# Side chains at the interface of a nanobody and a MarR family regulator

## The sequences and the site

Our target is a MarR family winged helix-turn-helix transcriptional regulator from Bacillota, possibly just one domain of it: MHDSGFLIKLVDEAIERQVNNALRQRNLTLVQVWVLRSLNRKEDKTCSFKELEKILNVAQSTCAGIINRLAEKKFVECFTNPHDKRVKLARLTSTGENYVQDVEQEIIDFNDRLYAGISDEELKIFFSVLKKMYENME

Our starting binder is a nanobody: QLQLVESGGGLVQAGGSLRLSCTASGSDYGMGWFRQGPGKEREFVAYITGFDGITYYADSVKGRFTISRDNAKNTLYLQMNSLKSEDTAVYYCAAEYWTPSNVTDVWGKGTRVTVSS

The predicted pose of the binder on its target:
């Protein structure tokens, strides 16, 4: 069957291959990148461990493990909130910010290649259709 | 074993300035200043993170006090300007160690600051 579902699968597999190659070259997991990007979106580049648990929807020990590995790479630094020692904080370091900027630029460049030759109008329709298809299959 | 040694305390007139120093072995851990006034609980004054040197201040000292760190000398500073009688306290240097299982605080013995009116 040569239908939209099969084409979606082919596009997804092509995207996945390129993303996996990029992650291996950077020695990061998707979850680690998600933490770094979440911190980068914060005005003060800081989240509590509990905020990150909610964002990632994982157990406390899993979240702490991910954060500790990022701290070992110097991408984040951890400390207690000076105003409330019960609250554990993770902050994106300048090293981590530079790394996130490289990742963000790569995502931009990837999307530019992926959408090459497709107009803004076509993309708006495409995203709207994809959202409706997703909702129909929930 | 990490040891913290404060210095620079003393007697100063209101409106004056004083700089506290804290020497510590090692690097890459957060450090801060706390103080305890007569008959009061120990309170947070200022903190600086170990890697990027991001600073935090108590509202009561913001704009008057500046925390800084000289990594080459392994020394933490607290520049105190526009001193008030309410700044009279014993000032403590503290370091915060992170390990995967624990957060450990190390404290100095303190240095006394007296602000006369």
């Amino acid at each position: 069957m040569h239908d939209s579902g099969f084409l979606i699968k082919l596009v997804d597999e092509a995207i996945e291959r390129q993303v996996n190659n990029a992650l291996r070259q950077r020695n990061l997991t998707l979850v680690q990148v998600w933490v770094l990007r979440s911190l980068n979106r914060k005005e003060d580049k800081t989240c509590s461990f509990k905020e990150l648990e909610k964002i990632l929807n994982v157990a406390q020990s899993t979240c702490a493990g991910i954060i500790n590995r990022l701290a070992e790479k110097k991408f984040v630094e951890c400390f207690t909130n000076p105003h409330d020692k019960r609250v554990k904080l993770a902050r994106l370091t300048s090293t981590g910010e530079n790394y996130v900027q490289d990742v963000e630029q790569e995502i931009i460049d990837f999307n530019d290649r992926l959408y090459a030759g497709i107009s803004d109008e076509e993309l708006k329709i495409f995203f709207s259709v994809l959202k409706k298809m997703y909702e129909n299959m929930e | 074993q990490l040891q913290l040694v404060e210095s620079g305390g003393g007697l100063v007139q209101a409106g004056g300035s004083l700089r506290l120093s804290c020497t510590a072995s090692g690097s890459d851990y957060g450090m801060g200043w706390f103080r305890q006034g007569p008959g009061k609980e120990r309170e947070f004054v200022a903190y600086i993170t170990g890697f990027d040197g991001i600073t935090y201040y108590a509202d009561s000292v913001k704009g008057r006090f500046t925390i800084s760190r000289d990594n080459a000398k392994n020394t933490l500073y607290l520049q105190m300007n526009s001193l008030k009688s309410e700044d009279t306290a014993v000032y403590y240097c503290a370091a915060e160690y992170w390990t995967p299982s624990n957060v450990t605080d190390v404290w100095g013995k303190g240095t006394r600051v007296t602000v006369s009116s």

The site centers on the target's strands, around Glu77, Phe79, Thr80, Lys88 and Arg91. It extends into the loop bearing Pro82, His83 and Lys85, and onto neighboring helices. We number each chain sequentially, without an antibody scheme.

Every structure and binding effect here is computed, and none is measured. We compare each mutant with the incumbent, the best design so far.

## T49K

We begin at binder Thr49, which hydrogen-bonds to target Glu77 and rests against Phe79. Lysine here is predicted to impair binding. The mutant cannot be placed reliably on the target, so we can only infer why: although its charge complements glutamate, lysine may be too long for a space that suits threonine.

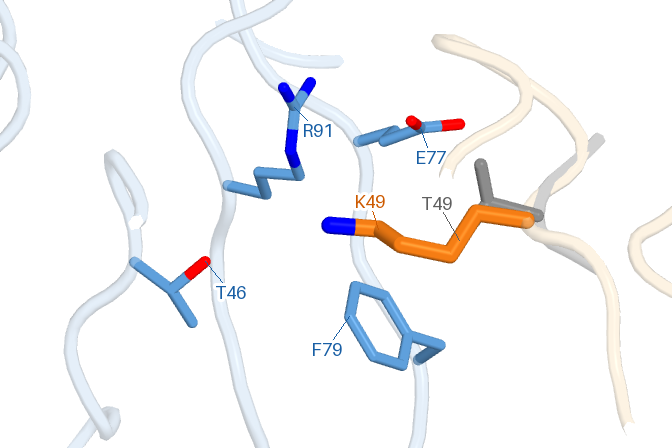
T49K is overlaid on the earlier pose near target Glu77 and Phe79, with the old side chain gray, the new one orange and target residues blue. Here and below, any dashes link polar atoms that lie close in one sampled model; some don't hold up in repeat predictions, and the text doesn't count them.

## D52P

Binder Asp52 sits near the like charge of target Glu77, but forms a salt bridge with Arg91, touches Thr93 and hydrogen-bonds to Ser94. Proline is computed to be unfavorable. No dependable pose emerges, plausibly because proline can replace neither the charge nor the hydrogen bonds.

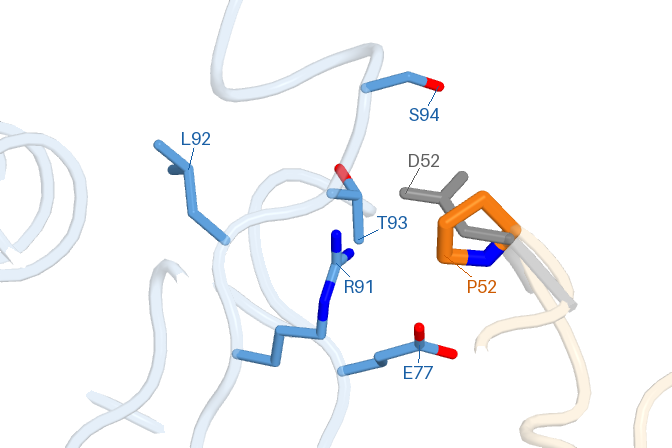
D52P is overlaid on the earlier pose beside target Arg91, Thr93 and Ser94.

## W98S/D105P

Now we take a pair. Binder Trp98 nestles among target Phe49, Cys78, Phe79 and Lys88, while binder Asp105 pairs with target Lys85. Substituting serine and proline is predicted to be harmful, and the binding geometry becomes uncertain. Losing either the aromatic surface or the salt bridge could be responsible.

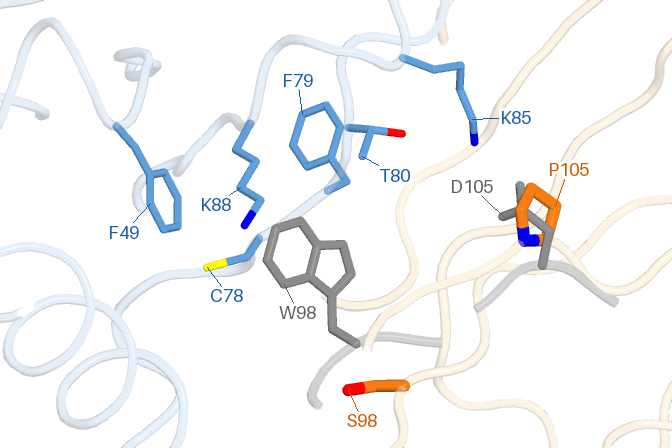
W98S/D105P is overlaid on the earlier pose, with target Phe49, Phe79, Lys85 and Lys88.

## P100I

Binder Pro100 only grazes Asn68, on a target helix. Changing it to isoleucine is predicted to impair binding. We get no trustworthy placement, and so faint an original contact does little to explain the loss.

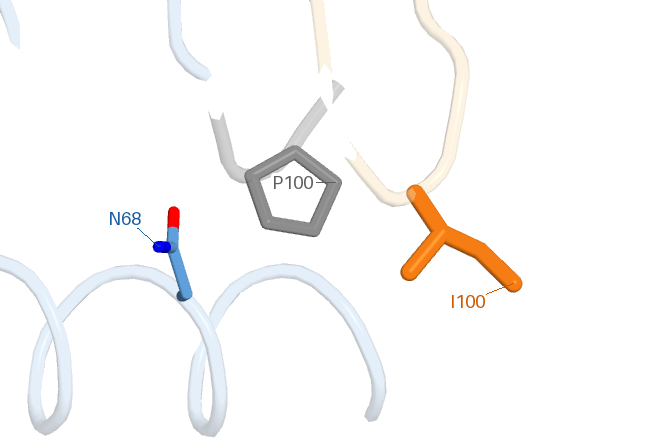
P100I is overlaid on the earlier pose next to target Asn68.

## Y47M

Binder Tyr47 lies against target Phe79 and Pro82. Methionine in its place is computed to be unfavorable, with its contacts unresolved. A flexible chain may cover those target rings less well than a flat aromatic does.

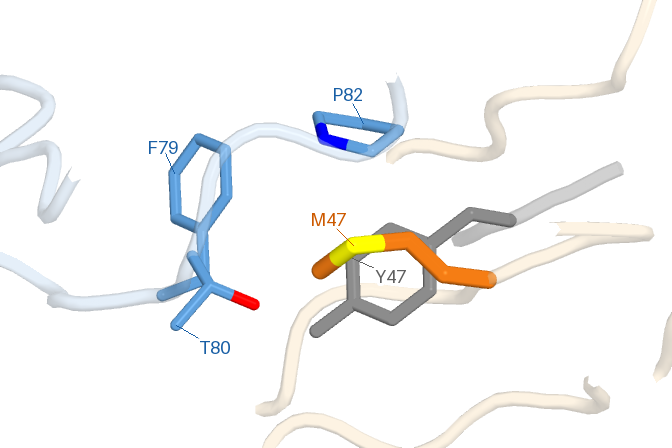
Y47M is shown with target Phe79, Thr80 and Pro82.

## Y56S/W98F

Binder Tyr56 also meets target Phe79 and Pro82. It becomes serine, while binder Trp98, beside target Phe49 and Phe79, becomes phenylalanine. The combination is predicted to be harmful and leaves the pose in doubt. Both mutations remove surface around target Phe79, so either might be at fault.

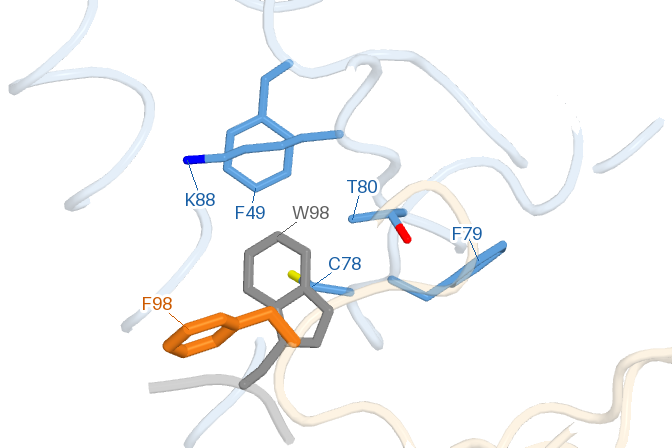
W98F is overlaid on the earlier pose among target Phe49, Cys78, Phe79 and Lys88.

## E96D

Binder Glu96 hydrogen-bonds to the backbone and side chain of target Thr80. Aspartate keeps the charge on a shorter chain, and is predicted to impair binding. Without a reliable complex we cannot check, but the acid may no longer reach Thr80.

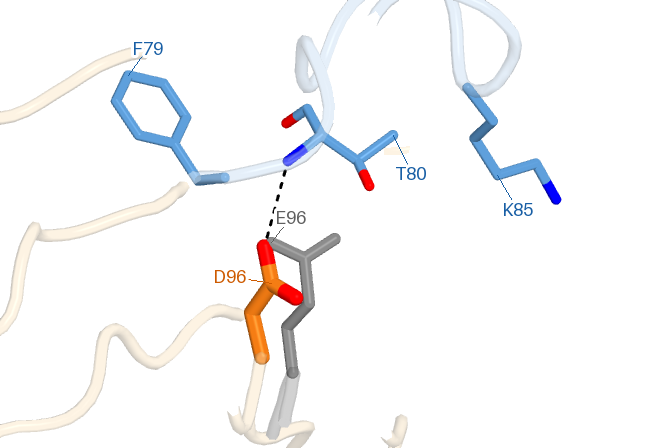
E96D appears beside target Phe79, Thr80 and Lys85.

## P100G

We return to binder Pro100 and its glancing contact with target Asn68. Glycine is predicted to improve binding, and this mutant replaces the starting design as the incumbent. Gly100 still only brushes Asn68, but its neighbor, binder Ser101, gains a backbone hydrogen bond to target Lys88. Removing the proline ring probably lets the loop settle differently.

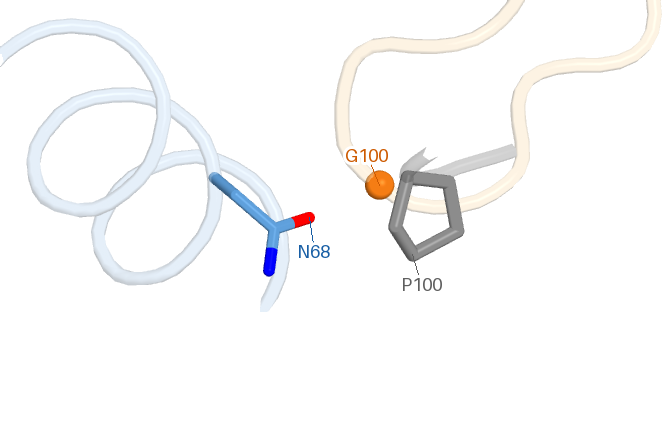
P100G appears opposite target Asn68.

## D52M

What about methionine for binder Asp52, the partner of target Arg91 and Ser94? It is computed to be strongly unfavorable, and no convincing pose is found. A mostly nonpolar chain is presumably a poor match for an arginine and a serine.

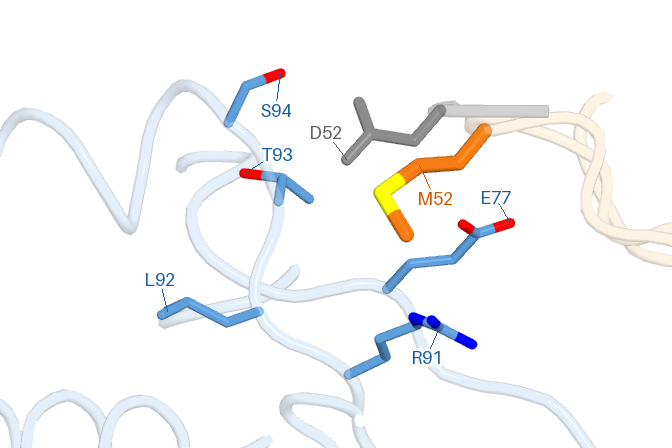
D52M is shown with target Glu77, Arg91 and Ser94.

## D52L/S101Y

Here leucine replaces that same aspartate, and tyrosine replaces binder Ser101, whose backbone bonds to target Lys88. The pair is predicted to be very harmful. Its contacts cannot be assigned with confidence. Leucine resembles aspartate in shape but lacks its polar chemistry, though the bulky tyrosine could also contribute.

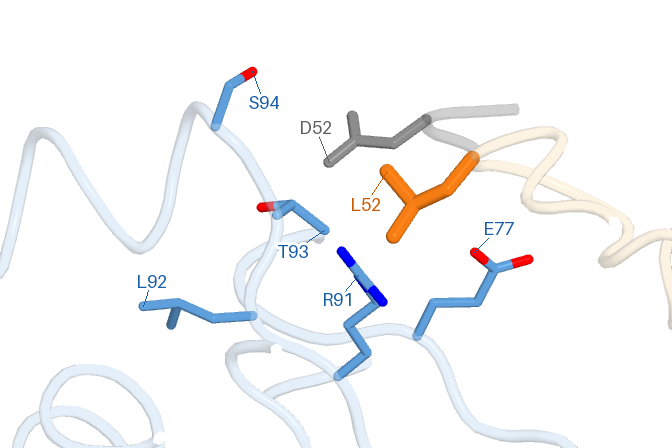
D52L is shown near target Arg91, Thr93 and Ser94.

## G100P/D105Y

Binder Gly100, near target Asn68, goes back to proline, and binder Asp105, salt-bridged to target Lys85, becomes tyrosine. This is predicted to impair binding severely, with no secure placement. We have seen proline fare worse than glycine here, so we cannot tell how much the lost charge adds.

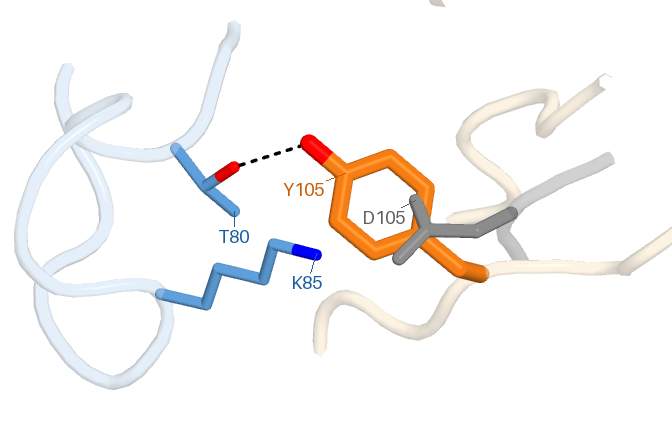
D105Y appears with target Thr80 and Lys85.

## F51I/I54V

Binder Phe51 leans on target Lys74, Glu77 and Thr93, with a backbone hydrogen bond to Glu77, and binder Ile54 touches target Arg91. Trimming them to isoleucine and valine is predicted to be helpful, and we carry both forward. The smaller residues keep the same partners, so the contacts do not explain the gain. They may fit more comfortably, but neither can take the credit alone.

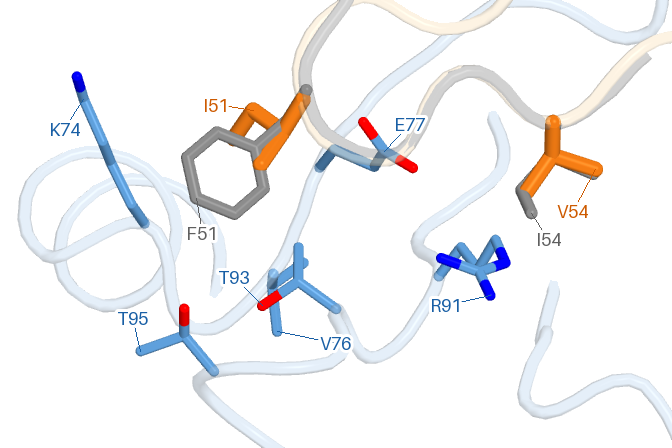
F51I/I54V is shown against target Lys74, Glu77, Arg91 and Thr93.

## G30A

Binder Gly30 has no consistent contact with the target. Alanine is computed to be favorable and joins the incumbent. It lightly touches target Phe79, while binder Tyr47 gives up its contact with Phe79 and gains a hydrogen bond to target Lys85. The added methyl may steady the binder's backbone or subtly reseat the interface.

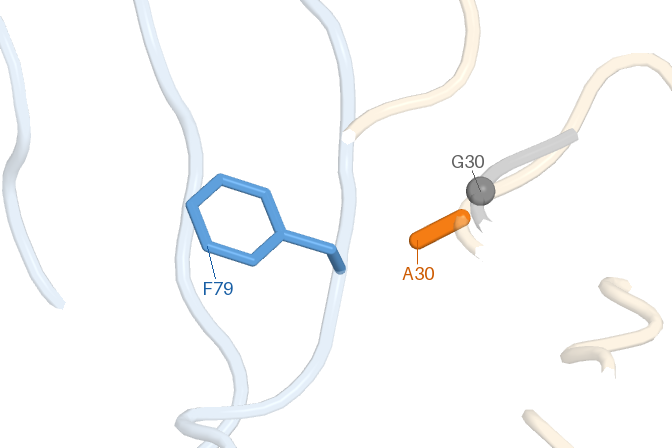
G30A appears near target Phe79.

## W98L

Now binder Trp98 changes alone, in its niche among target Phe49, Cys78, Phe79 and Lys88. Leucine is predicted to be very harmful. It keeps the other partners but loses Phe49. Elsewhere, binder Tyr47 trades target Lys85 for Phe79 again, and binder Phe34 and Ser101 lose touch with target Lys85 and Ala64, respectively. The large indole seems to help seat the surrounding interface.

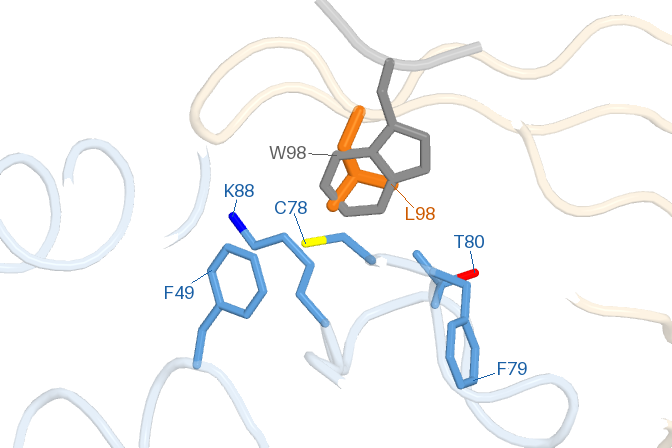
W98L is shown among target Phe49, Cys78, Phe79 and Lys88.

## G50N/G100K

Binder Gly50 makes a backbone hydrogen bond to target Glu77, and binder Gly100 skims target Asn68. Introducing asparagine and lysine is computed to be unfavorable. Lys100 makes fuller contact with Asn68, but Asn50 loses the bond and scarcely reaches Glu77. That loss may outweigh the new contact, or either position may need glycine's freedom.

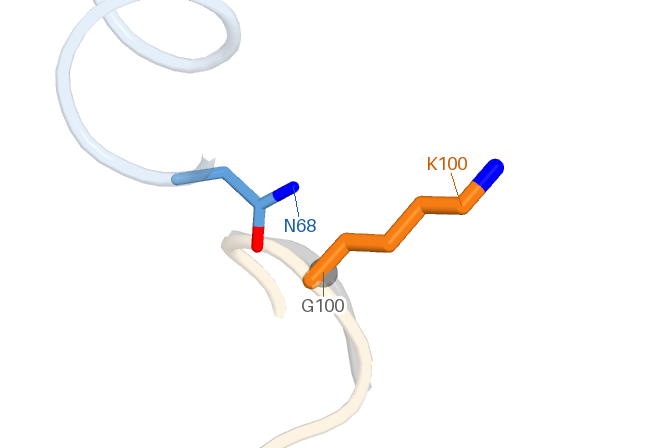
G100K appears alongside target Asn68.

## I51L

Binder Ile51 contacts target Lys74, Glu77 and Thr93. Its isomer leucine is predicted to be harmless but no real advance, so the incumbent stays. Leu51 loses Thr93 while keeping Lys74 and the backbone bond to Glu77, which suggests that exact branching matters little here.

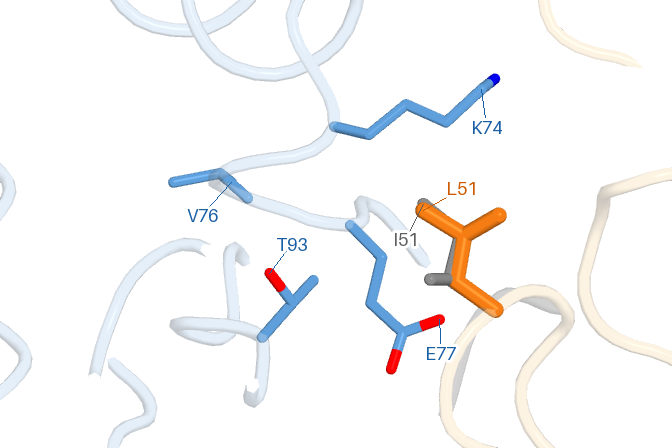
I51L is shown with target Lys74, Glu77 and Thr93.

## W98M

Can methionine stand in for binder Trp98, which spans target Phe49 and the strand residues? The swap is predicted to impair binding greatly. Met98 keeps target Cys78, Phe79 and Lys88 and adds Thr80, and binder Gly100 gains a backbone bond to target Asn68. Yet target Phe49 is lost again, and binder Phe34, Tyr47 and Ser101 change contacts as they do with leucine. The additions apparently cannot make up for the broad ring.

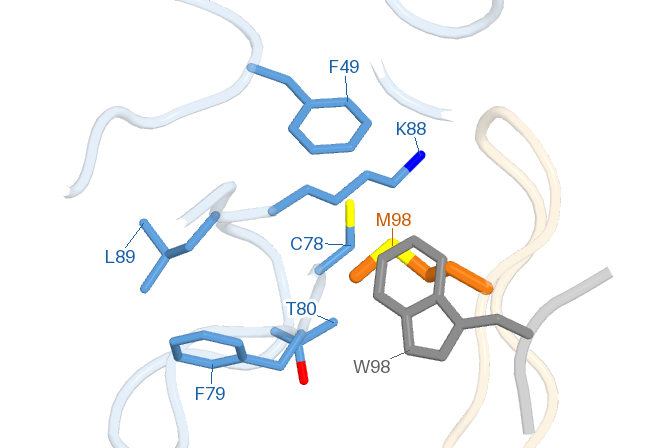
W98M is shown among target Phe49, Phe79, Thr80 and Lys88.

## G30A/F51I/I54V/P100G

The best design of the series carries these four mutations and is predicted to bind far better than the start, with a confidently modelled interface.

Here is its sequence: QLQLVESGGGLVQAGGSLRLSCTASGSDYAMGWFRQGPGKEREFVAYITGIDGVTYYADSVKGRFTISRDNAKNTLYLQMNSLKSEDTAVYYCAAEYWTGSNVTDVWGKGTRVTVSS

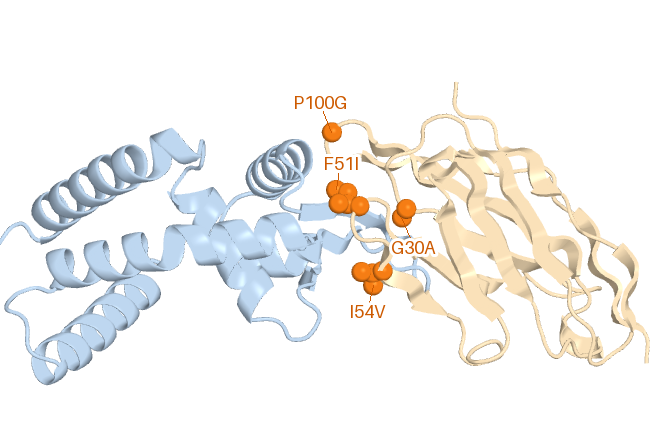
The whole complex shows the target in pale blue and the binder in pale orange, with the G30A/F51I/I54V/P100G side chains as orange spheres.

## What this target wants

The predictions favor aromatic cover for the target's strands and loop: binder Trp98 reaching target Phe49 and Phe79, and binder Tyr47 against target Pro82. Binder Tyr56 also meets target Phe79, although no mutant isolates its role.

Around that patch, they favor polar groups of suitable length. Binder Thr49 and the Gly50 backbone bond to target Glu77, binder Asp52 to target Arg91 and Ser94, and binder Glu96 to target Thr80 and Lys85. Binder Asp105 pairs with that lysine too, but is changed only alongside other mutations.

Elsewhere on the binder, modest size is preferred: glycine at 100, alanine at 30, and isoleucine or leucine at 51 together with valine at 54. The predictions argue against shrinking Trp98, shortening Glu96, making position 52 nonpolar, or placing lysine at 49, methionine at 47 or isoleucine at 100.